User: An arginine juts from a helix at the edge of this site on a DUF3253 domain-containing protein. What does a nanobody meet there, given these sequences?

Target: MSCVSDEQVRACILVMCAERGTEKSVCPSECARRLAEGHHDAWRGLMAVVREQGAQLAHDGRIHVLQKNQRVDPRTARGPIRYRIARAEQQQQQQQHQHQQQQ

Starting nanobody: QVQLVESGGGLVQPGRSLRLSCAASGYTLSNSAVAWYRQAPGKQRELVASIINSGFISYADSVKGRFTISRDNGKNTVYLQMNSLKPEDTAVYYCNVIAKNYWGQGTQVTVSS

Predicted complex (target, then binder):
């Protein structure tokens, strides 16, 4: 199994959340399984880094961590969680696009 | 300072090919996750392709089988090979370093008879 960097884990979470949209969510194991694709049991070893990077993305305001469709603090939440793209992340992408290039 | 520069766009006839390049300065793209987005007039920007690593490549359904994303770490460059181009592929194409949310200025692709 090749080494997966923290940056790649963060990007995986962000891409999967973006594909799922603002109305749906992604669970951490889906991200781990996608990162480990081709290595059937390797995804379990990625769960800790996925959850760590997901918590950091939530702290940075790029995603929300959810339980029962409610936003929670990933550092204190217990039990199953999910990730969803933050609406502020959508607006930040549009603002950066406008600053970089006029259309 | 980090700069992403897209190139390789242009005007081509339907059915032809183009290869877009995204070259980075001030940032090393090796092992970085990069995406290509496009925005057509009057439409929202859409994700076209992403490469997180060699085993994690994704494509929008509209381009699967026609477009290929790749990288050359020696040139610090990510490519989008676009084959069998259609008028619907007309757009400004942007590269994006996903985790850092860096964007290039875009390159125009126009597919027209």
């Amino acid at each position: 199994m090749s080494c997966v960097s923290d940056e790649q884990v963060r990007a995986c979470i962000l891409v999967m959340c973006a594909e799922r949209g603002t109305e749906k969510s992604v669970c951490p194991s889906e991200c781990a399984r996608r990162l480990a694709e081709g290595h059937h049991d390797a995804w379990r070893g990625l769960m800790a880094v996925v959850r760590e990077q997901g918590a950091q993305l939530a702290h940075d305001g790029r995603i929300h961590v959810l339980q029962k469709n409610q936003r929670v603090d990933p550092r204190t939440a217990r039990g199953p969680i999910r990730y969803r793209i933050a609406r502020a992340e959508q607006q930040q992408q549009q603002q950066q696009h406008q600053h970089q290039q006029q259309q | 300072q980090v700069q992403l520069v897209e190139s390789g766009g242009g005007l081509v006839q339907p059915g032809r090919s183009l290869r877009l390049s995204c070259a980075a300065s001030g940032y090393t793209l090796s092992n970085s996750a990069v995406a290509w987005y496009r925005q057509a007039p009057g439409k929202q920007r859409e994700l076209v392709a992403s490469i997180i690593n060699s085993g994690f490549i994704s494509y929008a359904d509209s381009v699967k089988g026609r477009f290929t994303i790749s990288r050359d770490n020696g040139k610090n460059t990510v490519y989008l090979q676009m084959n069998s181009l259609k008028p619907e592929d007309t757009a400004v194409y942007y590269c994006n370093v996903i985790a850092k949310n860096y964007w290039g200025q875009g390159t125009q692709v126009t597919v027209s008879s």

Model: That arginine is the target's R34. The site also includes a helix running from E7 through A11, L14 and V15 to E19, and a loop bearing R62. Numbering is sequential along each chain, with no antibody scheme. All structures and binding effects here are computed, and none is an experimental measurement.

User: The binder's I57, in CDR2, only grazes the target's R34. What does I57→D do?

Model: Predicted affinity falls sharply, and the mutant has no reliable pose. An acid near an arginine sounds attractive, but so slight a contact does not explain the loss. The starting design remains the running best.

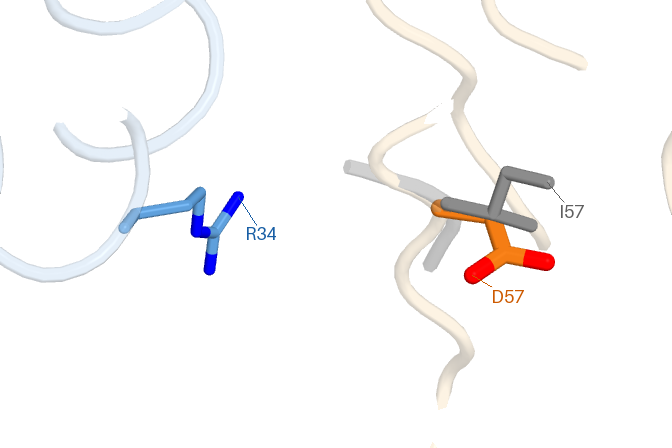
I57→D near the target's R34, with the old side chain gray, the new one orange and target residues blue. The close-ups each come from a single predicted structure, whose polar contacts are dashed; the description keeps to bonds found in a majority of the models.

User: Next door, the binder's F56 rests against the target's C12, R34 and L35. How about F56→N?

Model: Computed binding goes up, and this mutant becomes the running best. N56 gives up C12 and L35, but lies against R34 and hydrogen-bonds to both its side chain and its backbone. A small amide probably suits this polar edge better than a ring does.

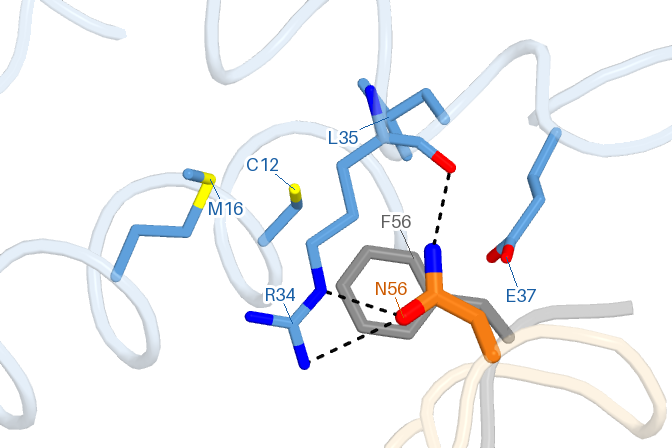
F56→N with the target's C12, M16, R34, L35 and E37.

User: V97, in the binder's CDR3, has no lasting contact with the target. What about V97→R?

Model: This is a far poorer predicted binder, so valine stays. The model cannot place the mutant with confidence, and no lost contact accounts for that. A long, charged side chain may be hard to accommodate here.

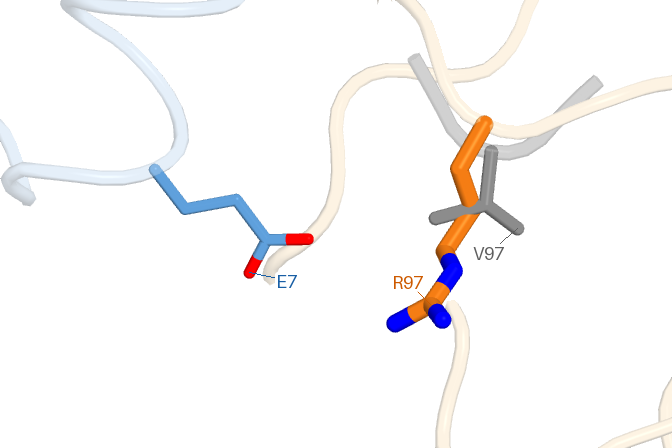
V97→R, laid onto the earlier design's pose, with the target's E7.

User: The binder's N56 hydrogen-bonds to the target's R34. What happens with N56→K?

Model: Predicted affinity decreases greatly, and asparagine is kept. No dependable pose emerges. Lysine cannot accept a hydrogen bond as the amide can, and it would bring positive charge toward R34, both plausible causes.

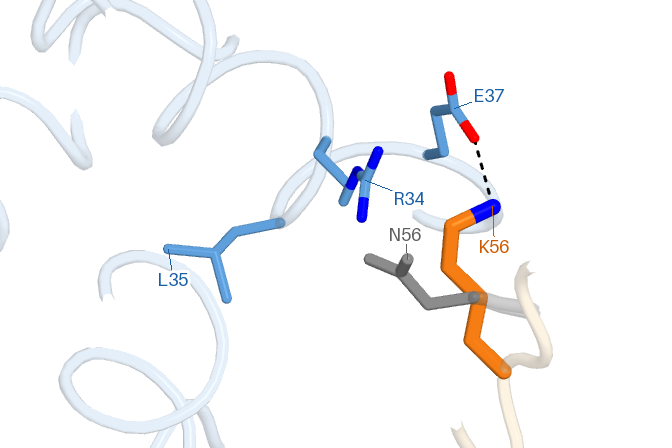
N56→K with the target's R34, L35 and E37.

User: K100 in CDR3 just brushes the target's E7. And if the change is K100→Y?

Model: Computed binding holds about level, so the running best keeps lysine. The tyrosine lies against E7, the pose shifts, and the binder's S32 gains a hydrogen bond to E7. Those gains may simply offset the loss of a positive charge near the acid.

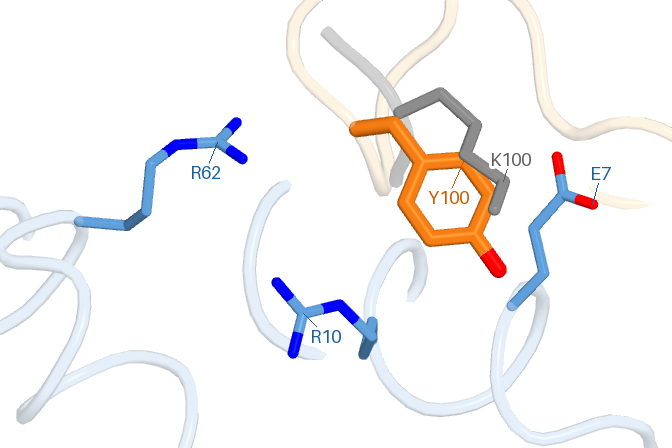
K100→Y with the target's E7, R10 and R62.

User: I52 in CDR2 sits against the target's Q8 and C12. How does I52→V fare?

Model: It is far inferior by the score, with no trustworthy pose, and I52 stays. Valine is only one carbon shorter, which suggests that isoleucine's full reach is needed to fit against this helix.

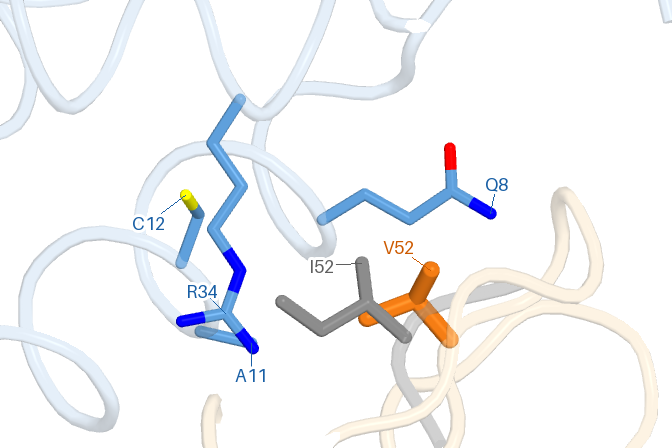
I52→V, laid onto the earlier design's pose, with the target's Q8, A11, C12 and R34.

User: The binder's S58 hydrogen-bonds to the target's E19 and R34. What comes of S58→L?

Model: Computed binding goes down steeply, so serine is retained. Leucine touches R34 but loses the hydrogen bonds, while the binder's framework Y94 gains one to the target's Q101. A hydroxyl can both donate and accept, which likely suits a spot between an acid and an arginine.

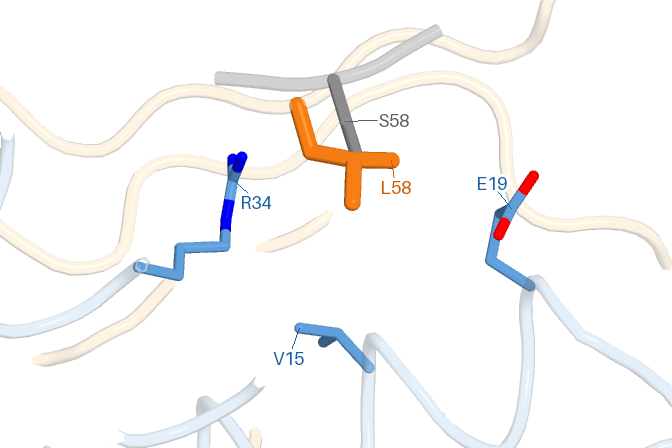
S58→L with the target's V15, E19 and R34.

User: Back at the binder's V97, which has no regular partner on the target, what does V97→W give?

Model: Predicted affinity is essentially unchanged, and valine remains. The tryptophan hydrogen-bonds to the target's E7, to no net benefit. Since this large ring is tolerated, arginine's trouble here is probably more about charge than bulk.

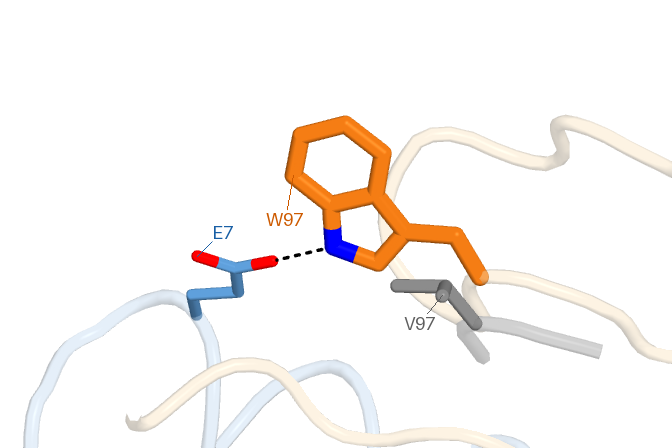
V97→W with the target's E7.

User: S50 in CDR2 lies against the target's V15. What about S50→W?

Model: The mutant is a poorer predicted binder and is set aside. W50 touches V15 and R34 and hydrogen-bonds to E19. The binder's I57 backbone gains a hydrogen bond to R34, but S58 loses its own. The ring may be disturbing a polar arrangement worth more than the new contacts.

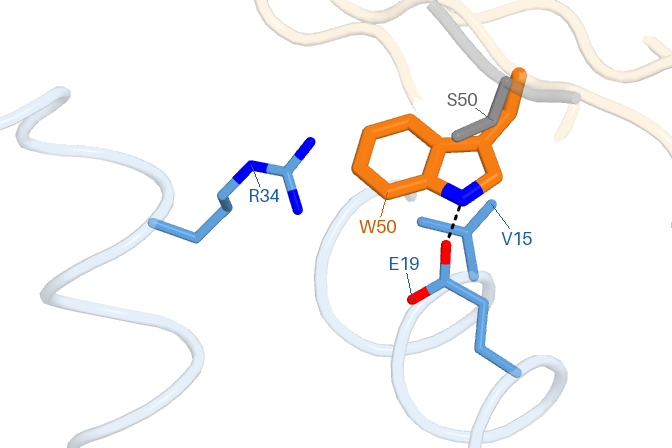
S50→W with the target's V15, E19 and R34.

User: And S50→A, at that same contact with V15?

Model: Predicted affinity decreases here too, so S50 stays. Alanine still touches V15, and the binder's I52 picks up contact with V15 while I98 loses it. With both a larger and a smaller replacement falling short, serine's small size and hydroxyl together seem to matter.

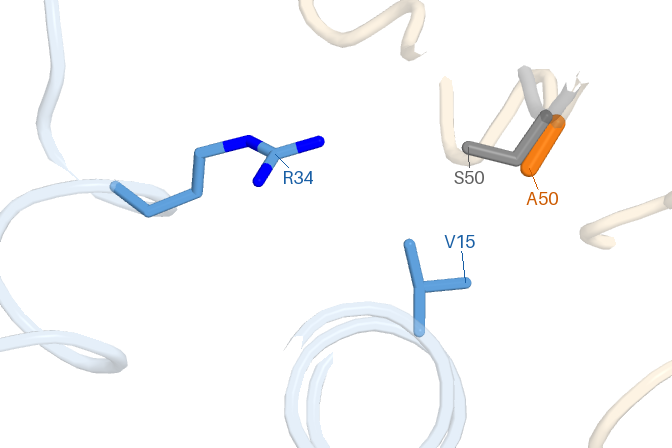
S50→A with the target's V15 and R34.

User: I98 in CDR3 covers the target's A11, L14 and V15, and its backbone hydrogen-bonds to R62. What does I98→Y do?

Model: Computed binding goes down by a wide margin, and isoleucine is kept. The mutant's placement is uncertain. A rigid ring with a polar tip may fit this nonpolar patch badly.

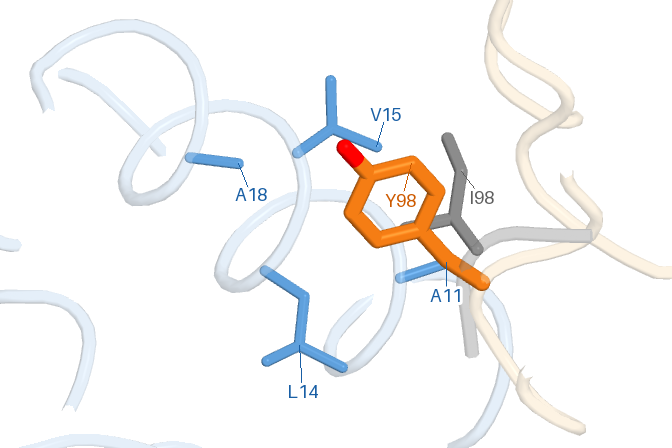
I98→Y with the target's A11, L14, V15 and A18.

User: A33 in CDR1 makes only glancing contact with the target's A11. How about A33→P?

Model: Predicted affinity rises, making this the running best. P33 nestles against E7, Q8 and A11, and the binder's S32 gains a hydrogen bond to E7, though I98 loses touch with V15. Proline probably fills space against the helix and may also stiffen the loop.

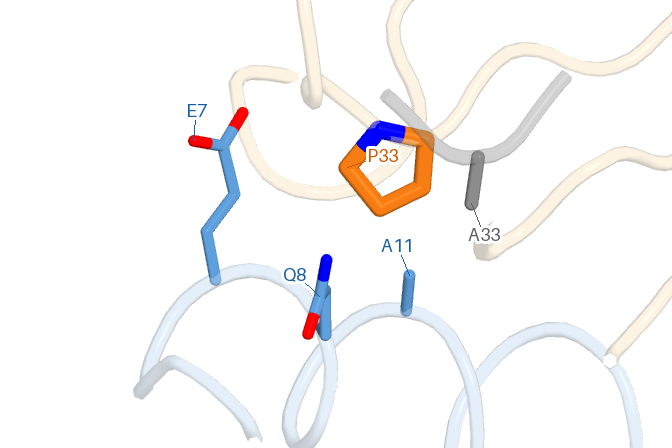
A33→P with the target's E7, Q8 and A11.

User: The binder's I98 now touches A11 and L14 and keeps its backbone bond to R62. What happens with I98→F?

Model: The result is far inferior by the score, without a settled pose, and I98 remains. Phenylalanine lacks tyrosine's hydroxyl yet also fares badly, so the aromatic ring's size or shape is the likelier problem.

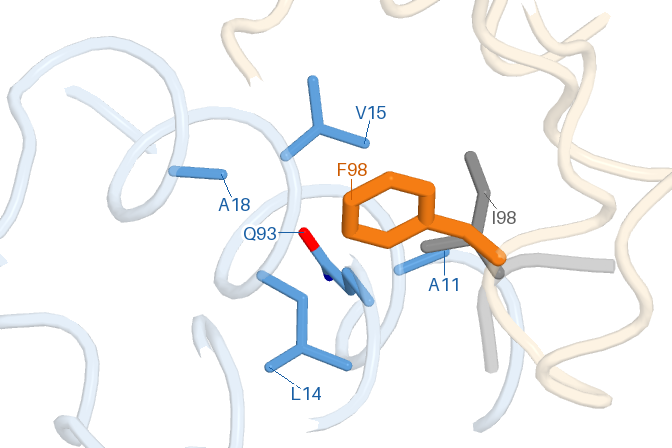
I98→F with the target's A11, L14, V15, A18 and Q93.

User: N101 in CDR3 lies along the target's R62 and hydrogen-bonds to it. What about N101→F?

Model: Predicted affinity falls a long way, so asparagine stays. The model finds no convincing arrangement for this mutant. A phenyl ring cannot supply that hydrogen bond and may crowd R62.

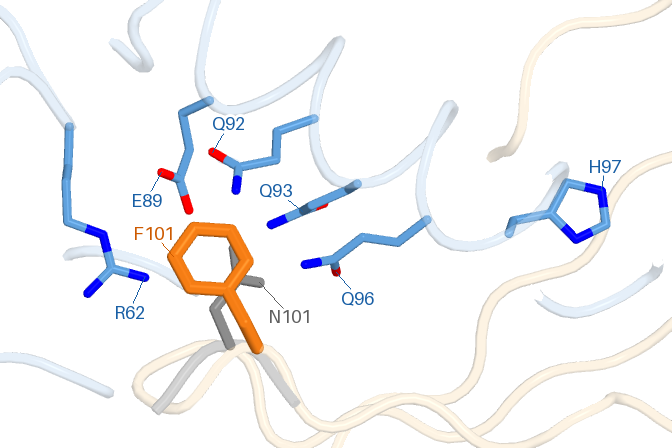
N101→F with the target's R62, E89, Q92, Q93, Q96 and H97.

User: And N101→D, in place of the same hydrogen bond to R62?

Model: Computed binding stays much the same, and the running best keeps N101. D101 forms a salt bridge with R62 and touches and hydrogen-bonds to the target's Q93, but it also sits near the target's E89. Repulsion between the acids may cancel the gain.

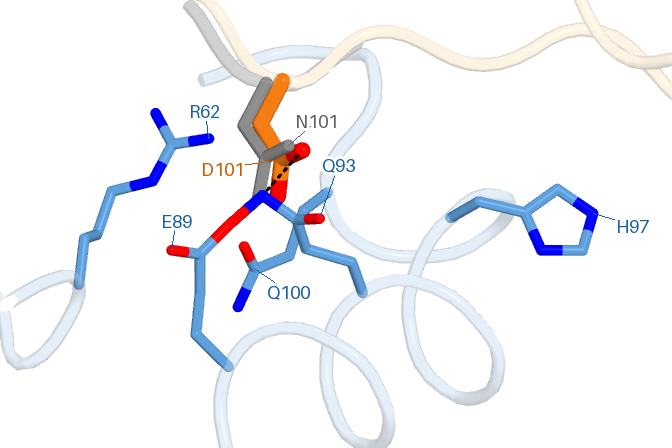
N101→D with the target's R62, E89, Q93, H97 and Q100.

User: Y27 in CDR1 hydrogen-bonds to the target's E7. What does Y27→L do?

Model: This is a better predicted binder and takes over as the running best. L27 makes no persistent contact with the target, while the binder's I98 regains V15. The benefit may be indirect, through how the loops settle, though the contacts do not establish that.

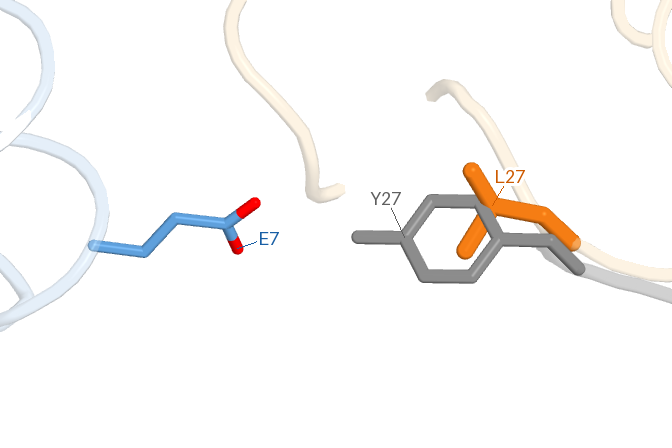
Y27→L with the target's E7.

User: Which design is best overall?

Model: The one carrying F56→N, A33→P and Y27→L. It is a far better predicted binder than the start, and its interface is modelled with confidence.

Final nanobody: QVQLVESGGGLVQPGRSLRLSCAASGLTLSNSPVAWYRQAPGKQRELVASIINSGNISYADSVKGRFTISRDNGKNTVYLQMNSLKPEDTAVYYCNVIAKNYWGQGTQVTVSS

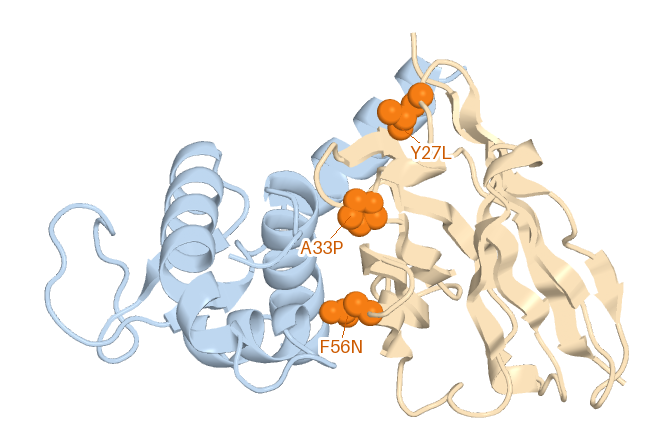
The whole final complex, with the target pale blue, the binder pale orange and the side chains that differ from the start as orange spheres.

User: What does this target want from a binder?

Model: The predictions favor compact nonpolar side chains along the target's helix: P33 against E7, Q8 and A11, I52 against Q8, A11 and C12, and I98 over A11, L14 and V15. At the charged edge they favor small polar ones, with S50, N56 and S58 hydrogen-bonding to R34, and S58 also to E19.

The target's R62 is held by the backbone of the binder's I98 and A99 and by contact with N101, where aspartate does about as well. The target's E7 takes a hydrogen bond from S32 and a salt bridge from K100, while binder position 27 does better with leucine than with a tyrosine bonded to E7.

On the binder, the predictions argue against aromatic rings at 98, phenylalanine at 101, shortening I52, replacing the serines at 50 and 58, and introducing D57, K56 or R97. Added contacts alone, as with W50, W97 and Y100, do not raise predicted affinity.